User: The target is acylphosphatase from an Acidobacteriota bacterium.

Target sequence: MVARRFLITGQVQEVGYRFFVLRAAARHQVLGTVTNHPDGSVEVIAEGDRQAMADFKNDLATGPMMAEVTDIDETDIPVTGLFRDFRVDH

Starting minibinder: PPPPPPPDEEIPAEVPSDEELYRDFPGLRGLSPEELLRYGRPGRSLLNLLETREFLRGRVVSARDMAEFRRFYARVKAEMDAAVRAQ

This is the structural model for those sequences.
């Protein structure tokens, strides 16, 4: 089990990106949260298997067609084991 | 009328029917996903909306997320309407 923080920058709000992230997390069995930030970026906190995390990251970088991902800042973080699903956080 | 639910209240997702989609996107009927991609960004946006609708069908979501989906839907419709006018 690994944990990552992704900060996604670009045209990523109000284009269905958070719903796309929920779909990707369900597909790869990744737990955590996705949050819109006031500066227009999207933050993802994710916990899951190492291979699942790699596949999930590839989906985040691709995004849905309306989104334009210009950068992803990826940070290793401590695994908490506290997530029971993947949710949109507010 | 009853007050809107609190933003974090979980509600059954209310996604548009096929009839609502065909009303808002009249050229959609009879197009495959591959055909939608030929319309560039507006077609790709509509494809993302359709995939999101199918993902949400039968799920429980927060009222805030349902409201965001409604705004996303409106944005796709506006983008498509603008693209049609530009032709």
């Amino acid at each position: 089990m690994v944990a990552r923080r992704f900060l996604i920058t670009g045209q990523v709000q109000e284009v269905g990106y958070r719903f796309f992230v929920l779909r990707a997390a369900a597909r790869h069995q990744v737990l955590g949260t996705v949050t819109n930030h006031p500066d227009g970026s999207v933050e993802v906190i994710a916990e899951g298997d190492r291979q699942a995390m790699a596949d999930f990251k590839n989906d985040l970088a691709t995004g849905p067609m309306m989104a334009e991902v210009t950068d992803i800042d990826e940070t290793d973080i401590p695994v908490t084991g506290l997530f029971r699903d993947f949710r949109v956080d507010h | 009328p009853p007050p809107p639910p609190p933003p974090d209240e979980e509600i059954p997702a209310e996604v548009p029917s096929d009839e609502e989609l065909y009303r808002d996107f009249p050229g959609l009927r009879g197009l495959s996903p591959e055909e939608l991609l030929r319309y560039g960004r507006p077609g790709r946006s509509l494809l993302n909306l359709l995939e999101t609708r199918e993902f949400l069908r039968g799920r429980v979501v927060s009222a805030r997320d349902m409201a965001e989906f409604r705004r996303f839907y409106a944005r796709v419709k506006a983008e498509m309407d603008a693209a049609v006018r530009a032709q």

All structures and effects on binding here are computed by a model, not measured.

The first candidate makes the binder changes R44Y, D65N and F72D. What happens?

Reply: Together they are predicted to be neutral, so the start remains the baseline. Originally, binder Arg44 touches target Met65, Asp65 meets target Phe19 and Val88, and Phe72 covers target Val15, Gly16 and Met66. The candidate cannot be placed reliably, so this does not show that those contacts are dispensable.

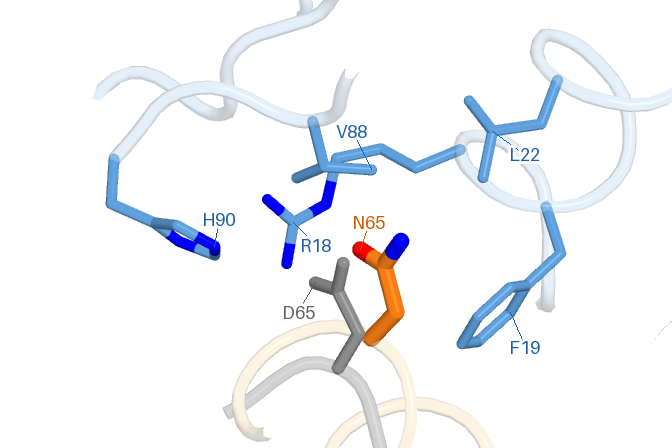
D65N is overlaid on the baseline pose near target Phe19 and Val88, with the old side chain gray, the new one orange and target residues blue. Only one of the repeated predictions is pictured each time, with dashes for its possible hydrogen bonds; the text follows the consensus of the predictions, so the two can differ.

User: What about N48F?

Reply: The predicted effect is neutral, and the change is not kept. Binder Asn48 hydrogen-bonds to the target's Arg23 and Val15 backbone, whereas phenylalanine lies against target Phe20, Arg23 and Pro64. The added packing may roughly repay the lost hydrogen bonds.

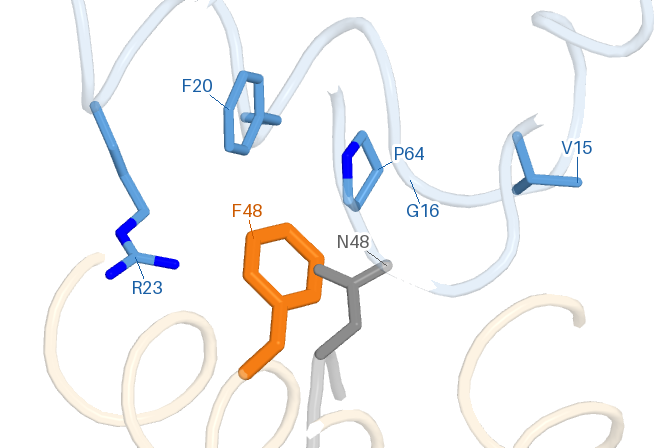
N48F is shown with target Val15, Phe20, Arg23 and Pro64.

User: And E68D with F69L?

Reply: This pair is also predicted to be neutral, leaving the baseline alone. Binder Glu68 forms a salt bridge with target Arg18, and both original residues touch target Phe19. Each replacement is smaller but chemically similar; without a dependable pose, their contacts are unknown.

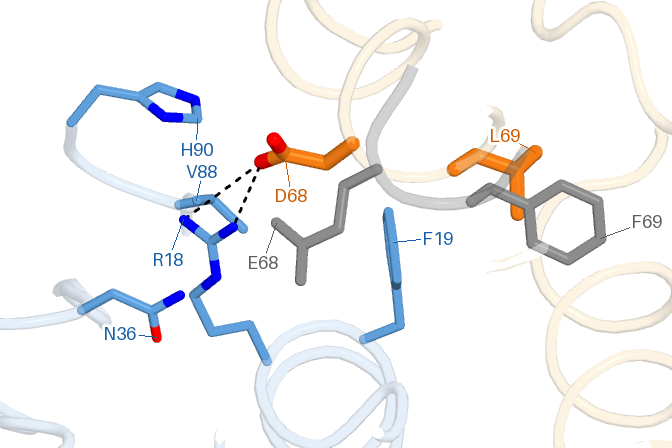
E68D and F69L appear beside target Arg18 and Phe19.

User: How do T52I, E68Q and R71K fare?

Reply: They are predicted to be deleterious and are dropped. Isoleucine lacks the hydroxyl that binder Thr52 offers target Arg23, and glutamine lacks the charge that pairs with target Arg18. Binder Arg71 only grazes target Glu14. Either polar loss could matter, but the new arrangement is uncertain.

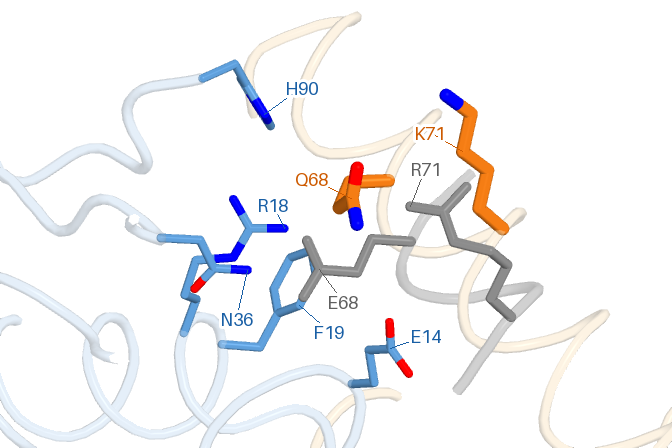
E68Q and R71K are drawn with target Glu14, Arg18 and Phe19.

User: What does D65L do?

Reply: It is predicted to be beneficial and enters the baseline. Like the aspartate, binder Leu65 sits against target Phe19 and Val88. Leucine probably suits these hydrophobic neighbors because it avoids the cost of stripping water from a charge. Elsewhere, binder Glu68 gains a hydrogen bond to target His90, and binder Phe72 reaches target Phe19 as binder Leu56 leaves it.

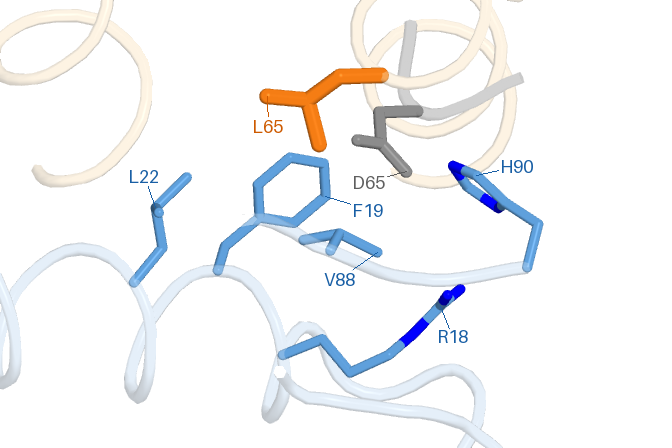
D65L is shown with target Phe19, Leu22 and Val88.

User: Suppose T52S and R75Q are added?

Reply: The predicted effect is strongly negative, so neither stays. Serine removes a methyl group where binder Thr52 meets target Phe19, and glutamine cannot keep binder Arg75's salt bridge to target Glu14. No reliable pose emerges, and the two losses cannot be separated.

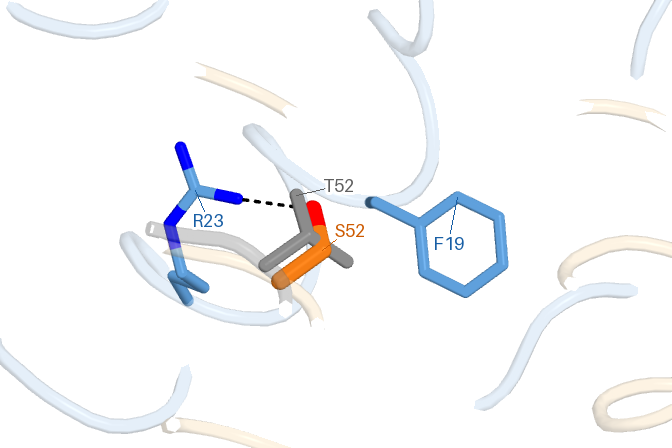
T52S appears beside target Phe19 and Arg23.

User: What about L36I with E68D?

Reply: By the model, this candidate is more likely to bind, and it becomes the baseline. Binder Asp68 keeps the salt bridge to target Arg18 and the hydrogen bond to target His90 while withdrawing from target Phe19. Binder position 36 makes no lasting contact either way. The shorter acid may fit better here, but the pair shares the credit.

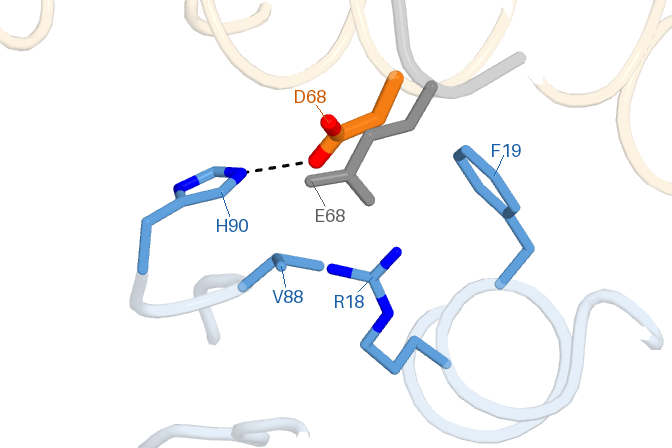
E68D is drawn with target Arg18, Phe19 and His90.

User: And N48Q with E51H?

Reply: The pair is predicted to be strongly deleterious and is discarded. Binder Asn48 hydrogen-bonds to the target's Arg23 and the backbone of its Val15 and Gly16, while binder Glu51 pairs with that same arginine. A longer amide and a missing negative charge could disrupt this network, though the candidate's placement is unresolved.

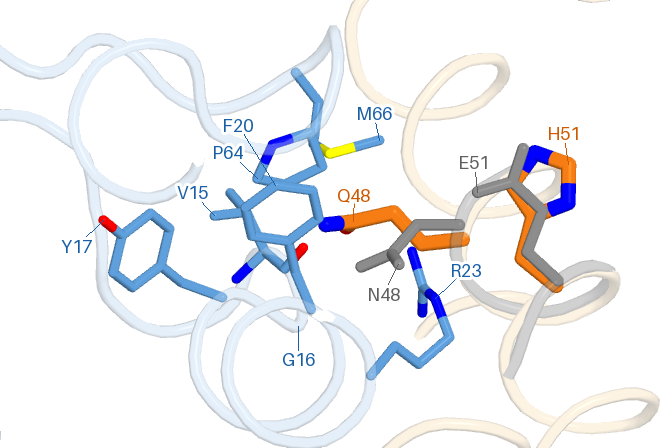
N48Q and E51H are overlaid on the baseline pose near target Val15, Gly16 and Arg23.

User: What follows from R64Y and R75N?

Reply: Their predicted effect is negative, and the baseline stands. Binder Tyr64 loses arginine's contact with target His90, and binder Asn75 merely brushes target Glu14 where there was a salt bridge. Both positions may benefit from arginine's reach.

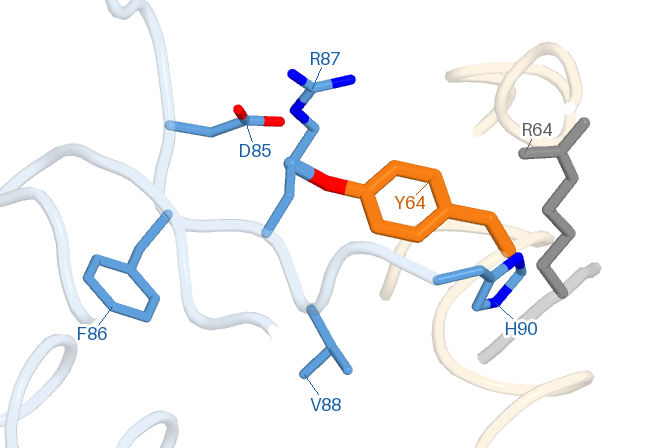
R64Y is shown with target Arg87, Val88 and His90.

User: How about D8Y and D68H?

Reply: The model makes this candidate much less likely to bind, so it is set aside. Binder Asp8 has no stable target partner, whereas Asp68 engages target Arg18 and His90. Losing that acid is the likelier cause, but there is no trustworthy pose to check.

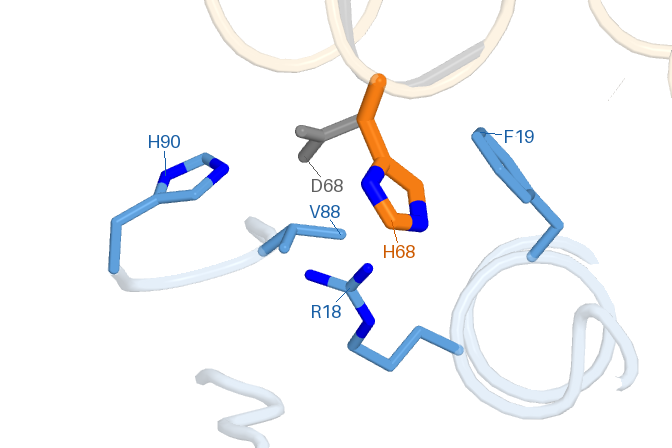
D68H is overlaid on the baseline pose beside target Arg18 and His90.

User: What do S45E, N48Q and F55V do?

Reply: They are predicted to be strongly deleterious and are not kept. Binder Ser45 skims target Val15 and Met66, an unpromising place for a charge. Valine has less surface than binder Phe55 to cover target Leu22, Arg23 and Ala26. N48Q again may disturb hydrogen bonds, but it is not isolated, and the new contacts are uncertain.

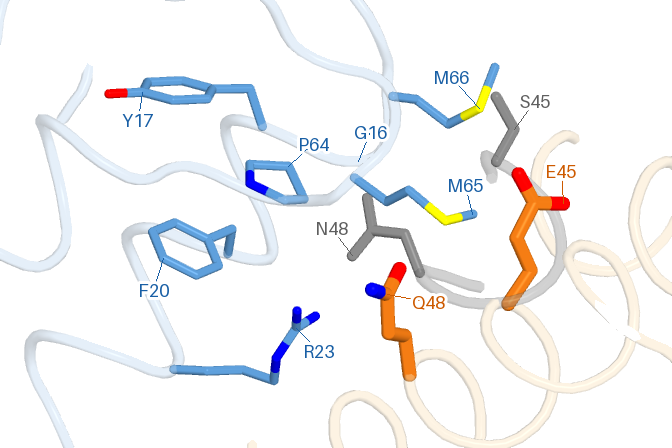
N48Q and S45E appear with target Gly16, Arg23 and Met66.

User: And R44I with L65Y?

Reply: A large negative effect is predicted, leaving the baseline in place. Binder Arg44 rests on target Met65 and Met66, and Leu65 nestles among target Phe19, Leu22 and Val88. Tyrosine may be too bulky or polar there, or isoleucine too short for the methionines; the model settles on no clear arrangement.

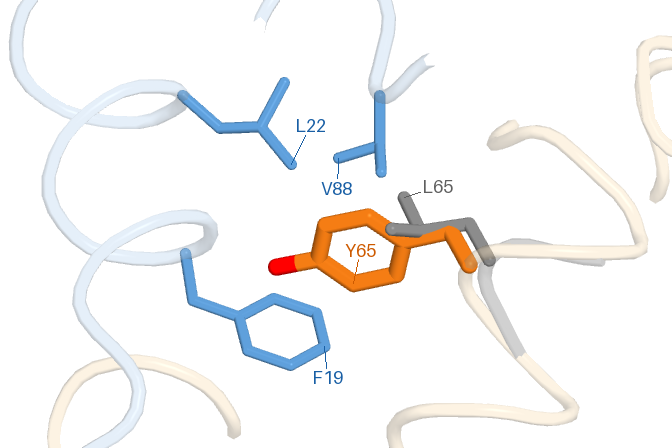
L65Y is overlaid on the baseline pose among target Phe19, Leu22 and Val88.

User: What happens with E10Y and R64N?

Reply: This candidate is far less likely to bind, by the model, and is dropped. The salt bridge from binder loop residue Glu10 to target Arg87 gives way to a glancing tyrosine contact, and binder Asn64 loses hold of target His90. Either loss could contribute.

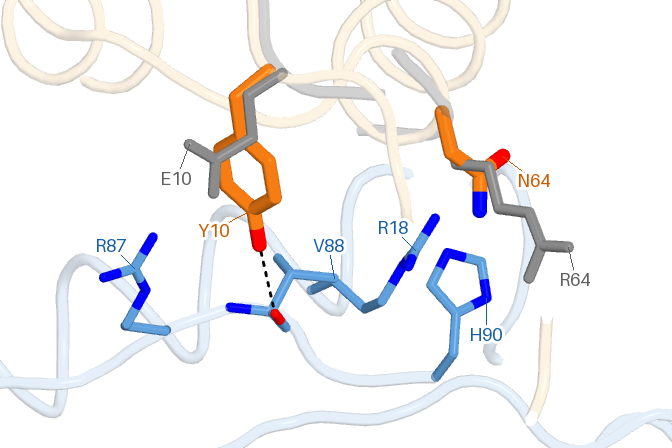
E10Y and R64N are shown near target Arg87 and His90, with the baseline binder overlaid on the new pose.

User: What about N48F, M66L and Y73M?

Reply: The predicted effect is positive, and all three join the baseline. Binder Phe48 trades hydrogen bonds for packing against target Gly16, Phe19, Phe20, Arg23 and Pro64. Binder Leu56 regains target Phe19, although the hydrogen bond to target His90 disappears. Binder positions 66 and 73 make no persistent target contact. Since N48F alone is neutral in the starting design, the gain may depend on its companions or the changes already kept.

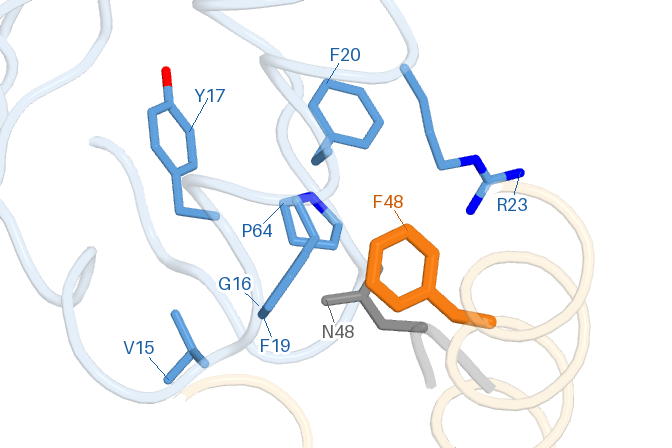
N48F is drawn with target Gly16, Phe19, Phe20, Arg23 and Pro64.

User: How does R75D fare?

Reply: It is predicted to be deleterious, so arginine stays. In this baseline, binder Arg75 leans on target Met66, a contact aspartate loses. The acid may also be repelled by nearby target Glu14.

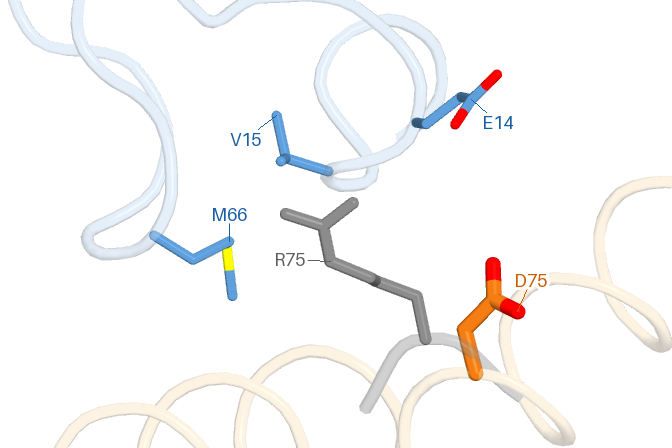
R75D appears near target Glu14, Val15 and Met66.

User: And E51Q?

Reply: The change is predicted to be neutral and is not adopted. Binder Gln51 replaces the salt bridge to target Arg23 with a hydrogen bond, suggesting that an uncharged polar partner is enough.

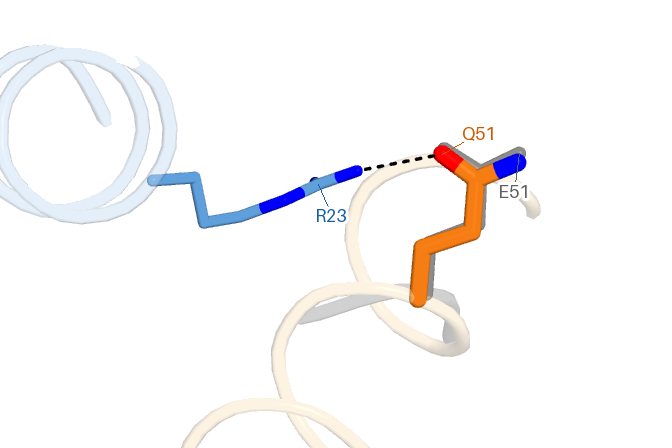
E51Q is shown beside target Arg23.

User: What do P1S and G30R do?

Reply: They are predicted to be beneficial and are carried forward. Neither binder position has a steady target contact, before or after. Binder Thr52 and Arg75 gain packing against target Arg23 and Glu14, respectively, but the contacts do not clearly explain the result.

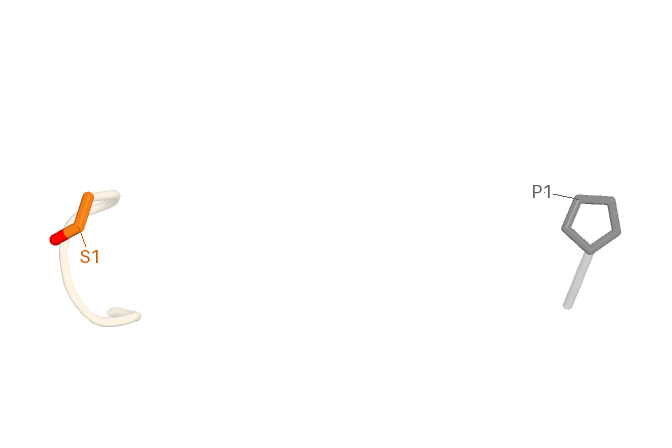
P1S is shown with the baseline binder overlaid on the new pose and no target residue close enough to draw.

User: Which design is best overall, and what does this target want?

Reply: The best carries P1S, G30R, L36I, N48F, D65L, M66L, E68D and Y73M. By the model, it is far more likely to bind than the start, and its interface is confidently predicted.

Final sequence: SPPPPPPDEEIPAEVPSDEELYRDFPGLRRLSPEEILRYGRPGRSLLFLLETREFLRGRVVSARLLADFRRFMARVKAEMDAAVRAQ

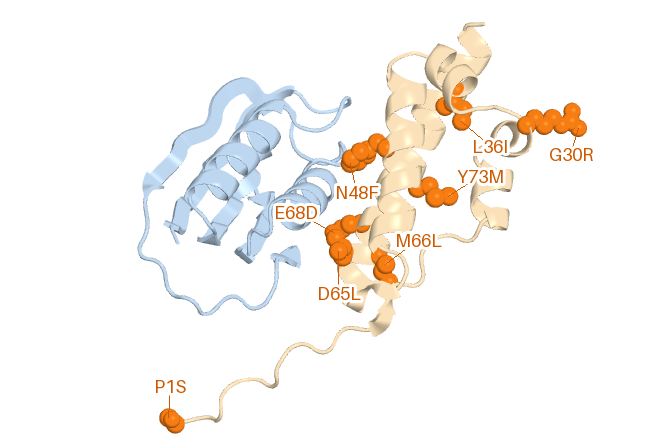
The final complex shows the target in pale blue and the binder in pale orange, with side chains that differ from the start as orange spheres.

The predictions favor a hydrophobic face on the binder's fourth and fifth helices. Binder Phe48, Thr52, Leu56, Leu65 and Phe69 surround target Phe19, while Phe55 covers target Leu22 and Ala26, and Phe72 covers target Val15 and Met66. The clearest evidence is for leucine over aspartate at binder position 65.

Around that face, they favor matched polar partners: acids at binder positions 10 and 68 for target Arg87 and Arg18, glutamate or glutamine at 51 for target Arg23, and long arginines at 44, 64 and 75 for target Met65, His90 and Glu14.

They disfavor aspartate at binder position 75. Less certainly, because these changes come in groups, they also disfavor removing the acids at 10 and 68, shrinking 52 or 55, and placing glutamine at 48 or tyrosine at 65.